Student: The target is a sporulation protein from Eubacteriales, and the binder is a 94-residue minibinder.

Target sequence: MGNLSEKLHLAPDILGNTTVVNLYGKEMALVENYQSIIDYTSEQIKLQGRHNKLIVRGTCLRIDRFTKEDCKIYGEICCVEYIGT

Starting binder: NKEAEKILEEFRKEILKLLSDIEEAKKSKKEKKIKITKKGLKKIKKLLKEVEELTKIVKKMPPSPETEDYLFALEQTKIIFNILKKKFLKILNN

Computed backbone of the complex, before any changes:
């Protein structure tokens, strides 16, 4: 058996392109793999992901930190909503 | 660089103050609504200039993952200030 099957198929990292939201109780959301902030109010924060928009709804919402890797949102989180492009 | 991080934190504090001012303006009578809005727009104009100045300073630093994070944060800060500017302008036009 030669190396006929050695053609490496490097599958795209499909999980690395997905916007991820980690909820820590209802007081904090950690949003990963976002591209930009679209809207910012104390009741609604809207983020652009690669394929979707993300809306975090609640009260007293504030962004604690935004880096290339993540966006940390504090407040009283009511819901998280993904919206298609 | 701790000096750049401190300035970025001050921008985040200013964002929260402006958000509060927007909510106050929305529920105020016409004269107070206009006063808060004009003050907010003047503040945003000053803050946008400060963001541009810090951006120029960070771009002259040696490239690194840290400076890329600062530039990203400054870009988002500029986007947020423009969002808040539009919200104030909407209040003034209504």
């Amino acid at each position: 058996m030669g190396n006929l099957s050695e053609k490496l198929h490097l599958a795209p990292d499909i999980l690395g392109n997905t916007t991820v939201v980690n909820l820590y109780g209802k007081e904090m959301a950690l949003v990963e793999n976002y591209q930009s902030i679209i809207d910012y109010t104390s009741e609604q924060i809207k983020l652009q992901g690669r394929h979707n928009k993300l809306i975090v709804r609640g009260t007293c919402l504030r962004i604690d930190r935004f880096t290339k890797e993540d966006c940390k949102i504090y407040g009283e989180i009511c819901c998280v909503e993904y919206i298609g492009t | 660089n701790k000096e750049a991080e401190k300035i970025l934190e001050e921008f985040r504090k200013e964002i929260l103050k402006l958000l509060s001012d927007i909510e106050e303006a929305k529920k105020s009578k016409k004269e107070k609504k206009i006063k808060i809005t004009k003050k907010g727009l003047k503040k945003i104009k000053k803050l946008l200039k400060e963001v541009e100045e810090l951006t120029k300073i960070v771009k002259k630093m040696p490239p690194s993952p840290e400076t890329e994070d600062y530039l990203f944060a400054l870009e988002q800060t500029k986007i947020i200030f423009n969002i808040l500017k539009k919200k104030f302008l909407k209040i003034l036009n209504n």

How does this design sit on the target?

Tutor: Its first and third helices lie against the target's strands and adjoining loops. All structures and outcomes here are computed predictions, with no affinity measured.

On helix 1, binder Ile15 and Leu19 rest against target Tyr40, and Leu16 against target Arg62. Binder Arg12 touches target Phe66 and hydrogen-bonds to the target backbone at Asp64, while binder Glu23 sits near the similarly charged target Glu43.

On helix 3, binder Phe72 meets target Tyr34, Thr67 and Lys68, and binder Gln76 hydrogen-bonds to target Ser36 and the Ile37 backbone. Binder Ala73, Ile80 and Ile83 together cover target Ile37, Ile38, Tyr40 and Phe66. Salt bridges join binder Glu68 to target Lys68 and binder Lys87 to target Asp39. This design is our first reference, the best so far, on which each variant is built.

Student: What happens with p.Ile15Leu and p.Leu16Tyr together on helix 1?

Tutor: Predicted binding is greatly reduced. Leu15 still contacts target Tyr40, and Tyr16 keeps target Arg62 while adding a hydrogen bond to the target's Ile63 backbone. These contacts don't explain the drop, and neither mutation can be blamed alone.

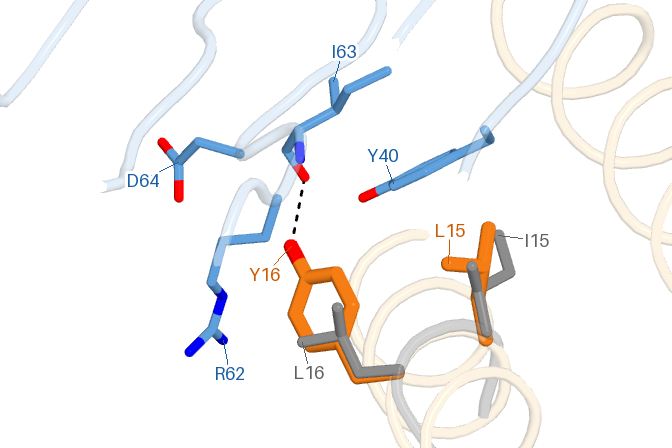
Mutations p.Ile15Leu and p.Leu16Tyr, with old side chains gray, new ones orange, and target Tyr40, Arg62, Ile63 and Asp64 blue. Here and below, any dashes link polar atoms that lie close in one sampled model; only those that persist from model to model count as bonds in the text.

Student: And p.Leu19Tyr, a turn along the helix?

Tutor: Predicted affinity is far lower. Leu19 fits against target Tyr40, whereas the tyrosine variant cannot be placed reliably. The larger, polar ring may not fit the space.

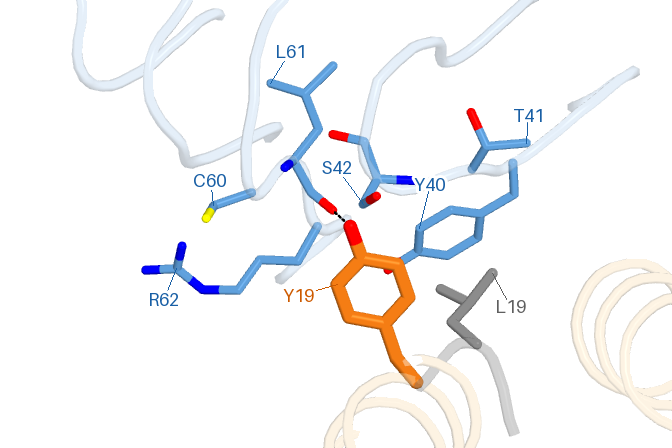
Mutation p.Leu19Tyr beside target Tyr40, Thr41, Ser42 and Arg62.

Student: What about p.Leu19Lys with p.Phe72Ile?

Tutor: This pair sharply reduces predicted binding, and no dependable pose emerges. It puts a charge where leucine meets target Tyr40 and removes the ring beside target Tyr34, Thr67 and Lys68. Either could be responsible.

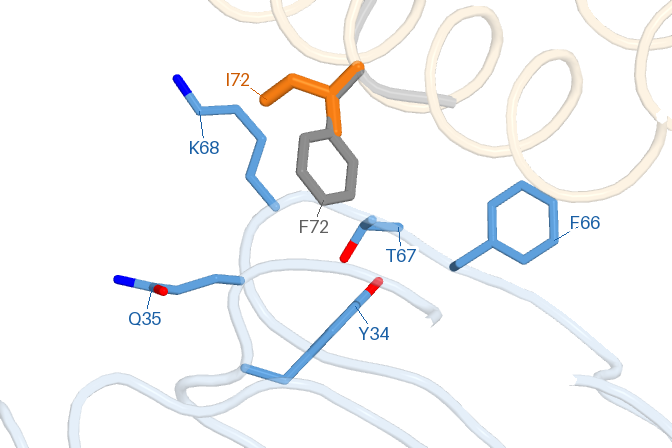
Mutation p.Phe72Ile, overlaid on the reference pose, with target Tyr34, Phe66, Thr67 and Lys68.

Student: How does p.Lys87Asn, toward the end of helix 3, fare?

Tutor: Predicted binding is improved, and this variant becomes the reference. The salt bridge to target Asp39 goes, and Asn87 only brushes target Tyr40 and Thr41, but binder Leu19 gains contact with Thr41. Perhaps the shorter side chain lets the helices settle more favorably. An exposed salt bridge often contributes little, since water competes for both charges.

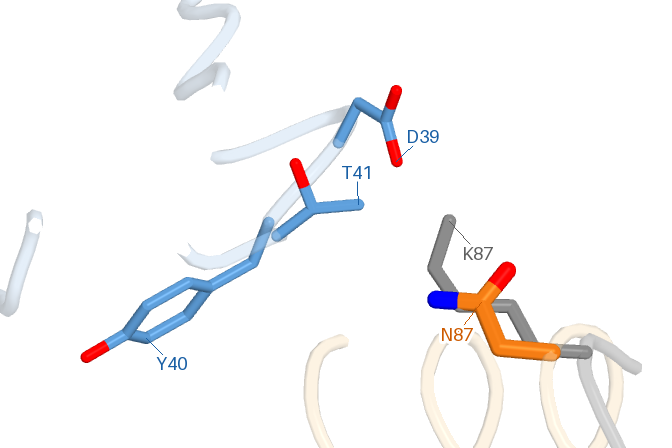
Mutation p.Lys87Asn near target Asp39, Tyr40 and Thr41.

Student: What does p.Glu68Ile do at the other end of that helix?

Tutor: It leaves predicted binding essentially unchanged, so binder Glu68 stays. Isoleucine trades the salt bridge with target Lys68 for a glancing contact, suggesting that this bridge is dispensable too.

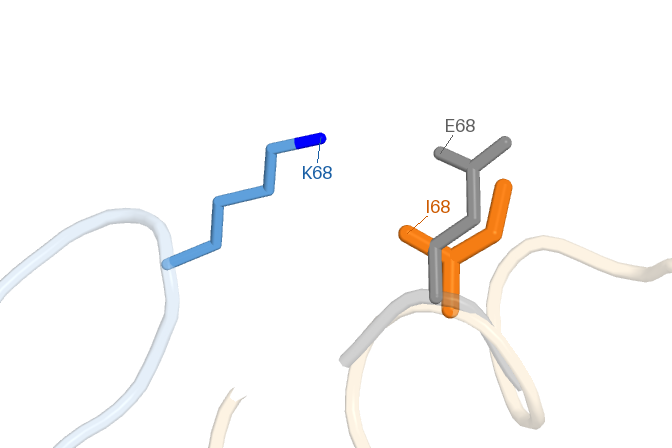
Mutation p.Glu68Ile opposite target Lys68.

Student: Suppose p.Glu23Asp comes with p.Asp69Glu?

Tutor: Predicted affinity is higher, and both enter the reference. Asp23, like the glutamate it replaces, hydrogen-bonds to target Ser42 and lies near target Glu43. Binder residue 69 goes from grazing target Lys68 to lying against Thr67 and Lys68, with a hydrogen bond to the latter's backbone.

Elsewhere, binder Lys26 gains a salt bridge to target Glu43, and target Tyr40 gains a contact from binder Ile83 and a backbone hydrogen bond with binder Asn87. Binder Arg12 loses its backbone bond, and binder Ala73 leaves target Phe66. The interface seems to shift, but this variant alone cannot say which mutation helps.

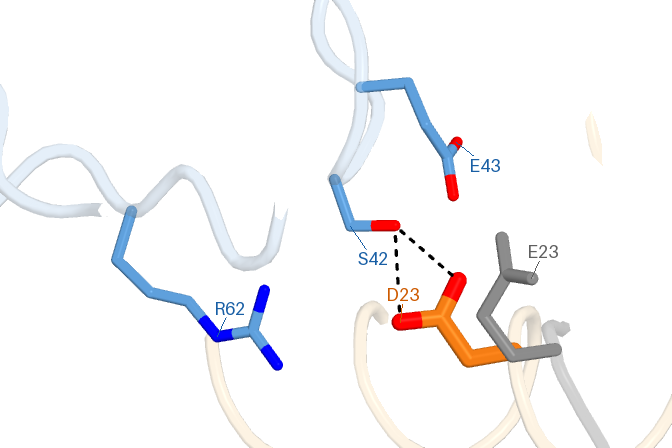
Mutation p.Glu23Asp with target Ser42, Glu43 and Arg62.

Student: And lengthening the amide with p.Asn87Gln?

Tutor: Predicted binding is about the same, and Asn87 remains. Both amides reach the backbone of target Tyr40. The binder's Lys26 salt bridge and its Ile83 contact with that tyrosine disappear at little apparent cost.

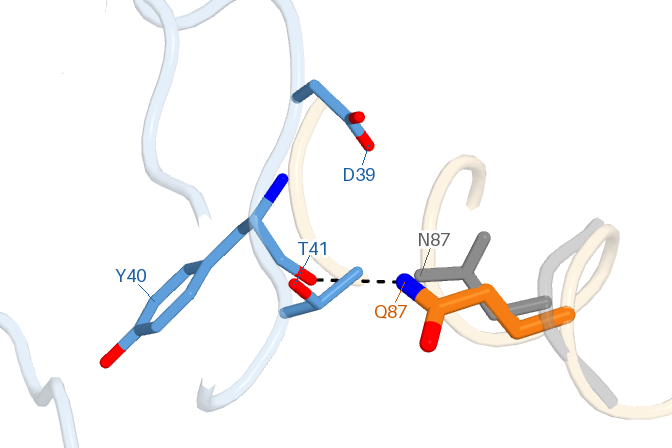
Mutation p.Asn87Gln alongside target Asp39, Tyr40 and Thr41.

Student: What comes of adding a hydroxyl through p.Phe72Tyr?

Tutor: Predicted binding is reduced. Tyrosine hydrogen-bonds to target Tyr34 where phenylalanine packs against it, and also touches target Phe66. Binder Asn87 gains a bond to target Asp39, but binder Glu69 loses its hold on target Lys68, and the Lys26 bridge goes. Accommodating the hydroxyl may cost more than the new bonds repay.

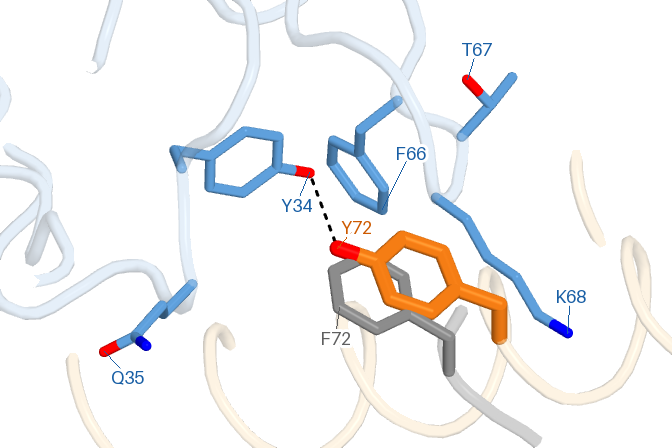
Mutation p.Phe72Tyr among target Tyr34, Phe66, Thr67 and Lys68.

Student: How about p.Gln76Asn, in the middle of helix 3?

Tutor: That lowers predicted affinity. Asn76 touches target Ile37 and Phe66 but lacks glutamine's hydrogen bonds to Ser36 and the Ile37 backbone. Binder Arg12 and Glu69 also lose contacts. With one methylene fewer, the amide probably cannot reach its partners.

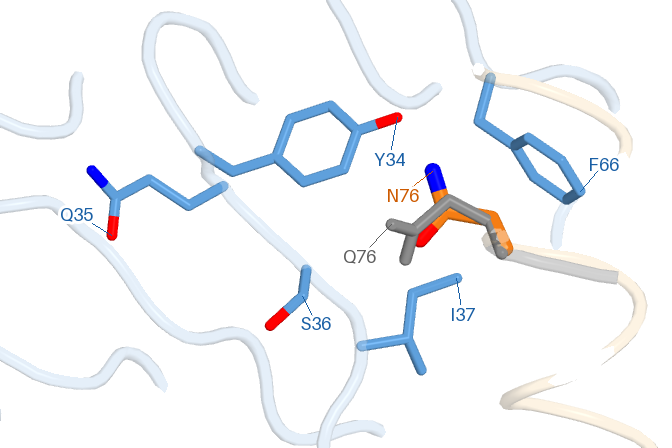
Mutation p.Gln76Asn facing target Ser36, Ile37 and Phe66.

Student: What if p.Glu68Arg is combined with p.Ile83Met?

Tutor: Predicted binding is strongly reduced. Binder residue 68 hardly meets target Lys68 before or after. Met83 keeps target Ile37, Ile38 and Asp39 but loses Tyr40, and the binder's Asn87 backbone bond and Lys26 bridge vanish. Poorer packing is plausible, as is repulsion between arginine and target Lys68; the pair leaves that unresolved.

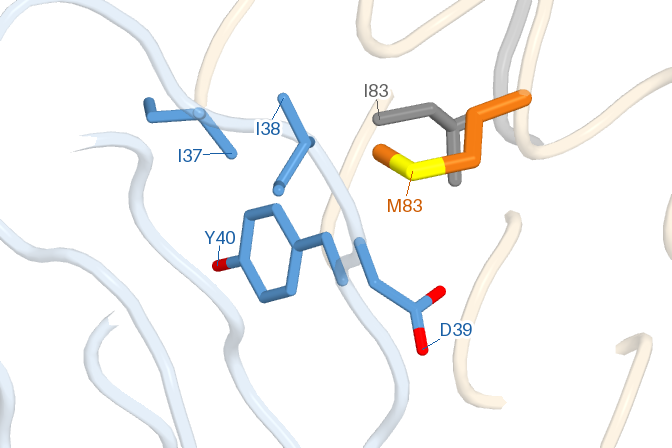
Mutation p.Ile83Met against target Ile37, Ile38, Asp39 and Tyr40.

Student: Back on helix 1, what does p.Arg12Lys give?

Tutor: No real change in predicted affinity, so Arg12 stays. Lysine keeps the contact with target Phe66 and bonds to the target's Asp64 backbone. Meanwhile, target Glu43 loses both its bridge to binder Lys26 and its unfavorable closeness to binder Asp23, effects that may offset each other.

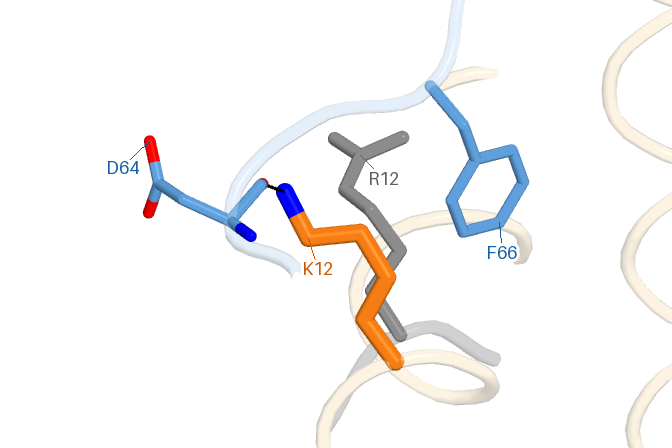
Mutation p.Arg12Lys near target Asp64 and Phe66.

Student: And p.Ile79Thr on helix 3?

Tutor: Here predicted affinity is lower. Ile79 only skims target Ser36 and Ile37, and threonine skims just Ile37. However, binder Gln76 loses its bond to target Ser36, and binder Arg12 leaves target Phe66. Isoleucine may help position its neighbors.

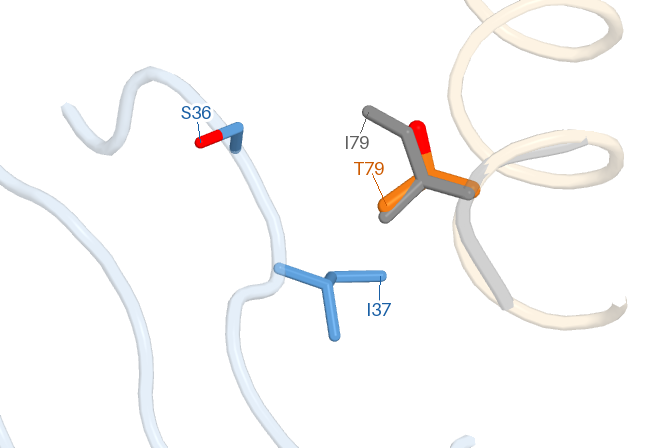
Mutation p.Ile79Thr beside target Ser36 and Ile37.

Student: What about reversing a charge with p.Arg12Asp?

Tutor: The reversal reduces predicted binding. Asp12 gives up target Phe66 and makes only faint contact with target Asp64, while binder Gln76 stops packing against target Ser36. Repulsion between the two aspartates is a reasonable inference.

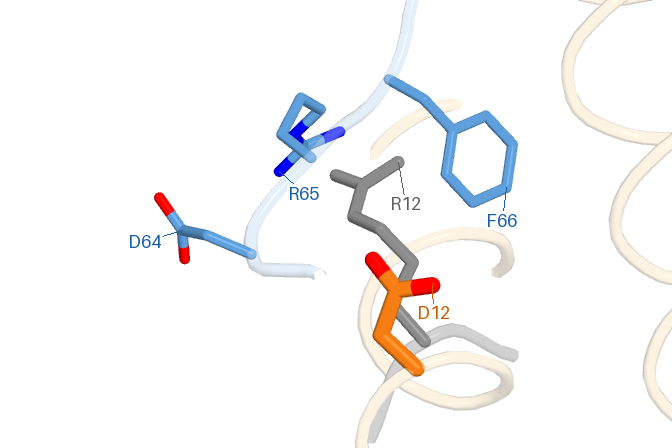
Mutation p.Arg12Asp with target Asp64, Arg65 and Phe66.

Student: How does p.Glu68Ala compare with the reference?

Tutor: Predicted binding is effectively unchanged, and the mutation is not kept. Glutamate in this reference scarcely reaches target Lys68, and the same goes for alanine. As with isoleucine, removing the acid seems to matter little.

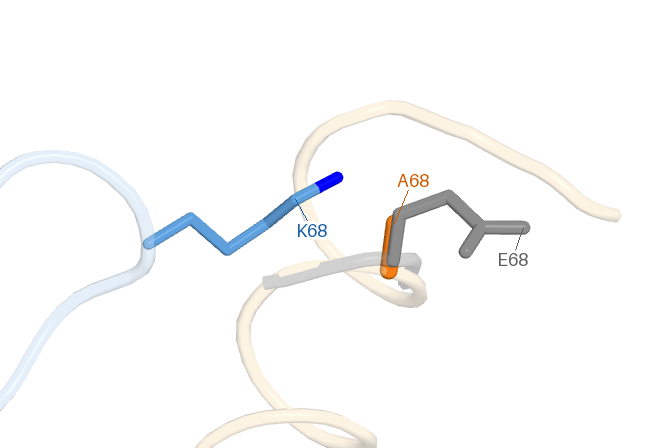
Mutation p.Glu68Ala next to target Lys68.

Student: What follows from p.Ile79Trp?

Tutor: A much lower predicted affinity. Tryptophan has no consistent target contact to replace isoleucine's light touch on Ser36 and Ile37. Binder Arg12 loses target Phe66, and binder Glu69 loses target Lys68. Taken with threonine, this suggests the position needs a medium-sized nonpolar side chain to seat the helix.

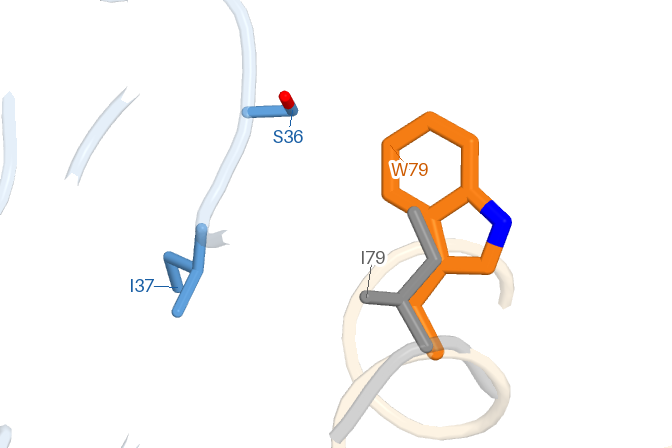
Mutation p.Ile79Trp shown with target Ser36 and Ile37.

Student: And p.Phe72Gln?

Tutor: Predicted binding is heavily reduced. Glutamine retains target Lys68 but loses Tyr34 and Thr67, and binder Arg12, Lys26 and Glu69 each lose an interaction. Since tyrosine also falls short, this patch appears to prefer a wholly nonpolar ring.

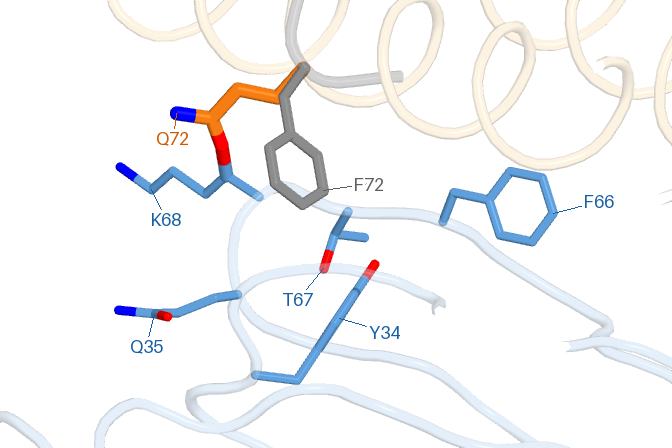
Mutation p.Phe72Gln amid target Tyr34, Phe66, Thr67 and Lys68.

Student: What happens when p.Glu69Asp restores the starting residue?

Tutor: Predicted affinity holds roughly level, and the reference keeps its glutamate. Aspartate loses the contacts with target Thr67 and Lys68, including the backbone bond, and sits near the target's own Glu69. Those contacts thus seem to add little, which points to p.Glu23Asp as the likelier source of the earlier paired gain.

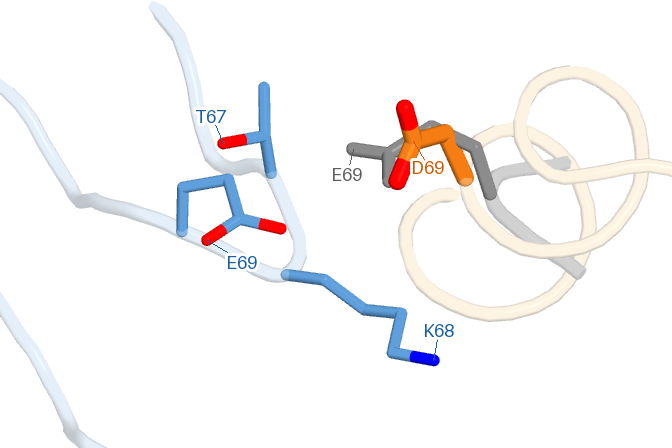
Binder mutation p.Glu69Asp near target Thr67, Lys68 and Glu69.

Student: How does p.Arg12Leu turn out?

Tutor: Predicted binding is practically unchanged, so Arg12 is retained. Leucine exchanges arginine's packing on target Phe66 for marginal contacts with Ile63, Asp64 and Phe66. A positive charge looks unnecessary here, although the negative aspartate is disfavored.

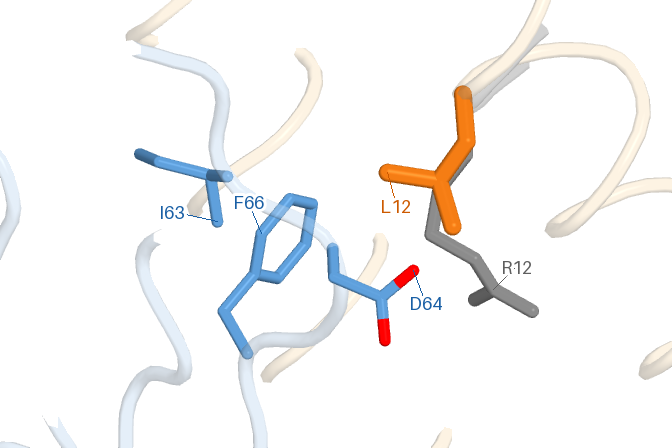
Mutation p.Arg12Leu by target Ile63, Asp64 and Phe66.

Student: What about p.Leu84Phe on helix 3?

Tutor: It improves predicted binding and joins the reference. Leucine scarcely reaches target Tyr40, while phenylalanine packs against it. The larger ring probably fills space beside a tyrosine already bordered by both binder helices.

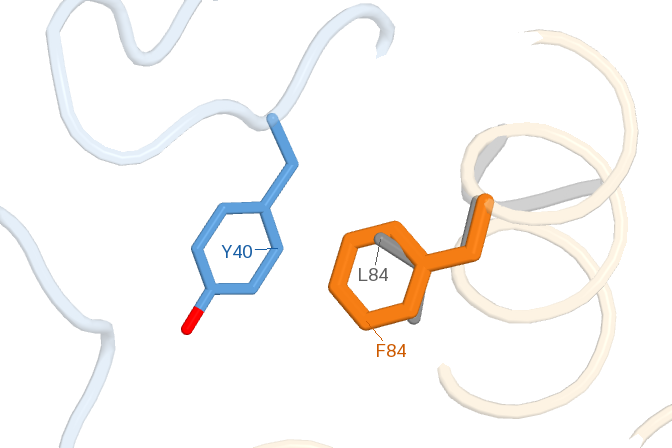
Mutation p.Leu84Phe with target Tyr40.

Student: Which design ranks best overall?

Tutor: The one carrying p.Glu23Asp, p.Asp69Glu, p.Leu84Phe and p.Lys87Asn. Its predicted binding is greatly improved over the start, and its interface is modelled with confidence.

Final binder: NKEAEKILEEFRKEILKLLSDIDEAKKSKKEKKIKITKKGLKKIKKLLKEVEELTKIVKKMPPSPETEEYLFALEQTKIIFNIFKKNFLKILNN

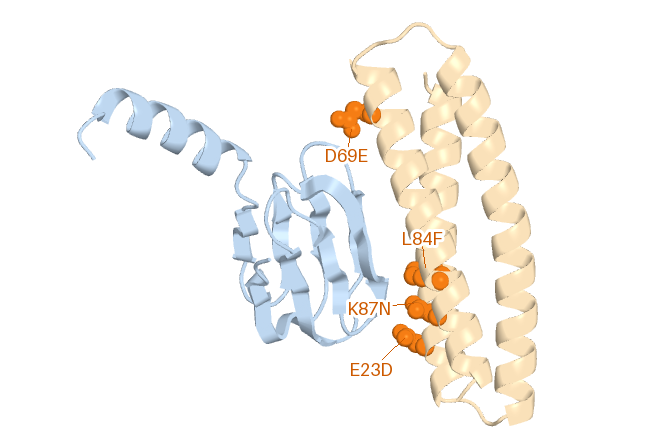
The final complex, with the target pale blue, the binder pale orange, and side chains that differ from the start as orange spheres.

Student: So what does this target want from a binder?

Tutor: The predictions favor nonpolar cover for target Tyr40, supplied by binder Ile15, Leu19, Ile80, Ile83 and Phe84, with Ile15 and Ile80 also reaching target Phe66. They favor phenylalanine at binder position 72 against target Tyr34, and isoleucine at 79 despite its sparse contacts.

Among the binder's polar residues, they favor a glutamine at 76, long enough to bond to target Ser36 and the Ile37 backbone, a neutral amide at 87, and probably aspartate at 23 beside target Ser42. Binder positions 12, 68 and 69 are more tolerant.

They disfavor tyrosine at binder position 19, aspartate at 12, polar groups at 72, a shortened amide at 76, and threonine or tryptophan at 79. The unfavorable pairs also warrant caution, though their members cannot be judged separately. Across these variants, a snug fit appears to matter more to predicted binding than an extra hydrogen bond or salt bridge.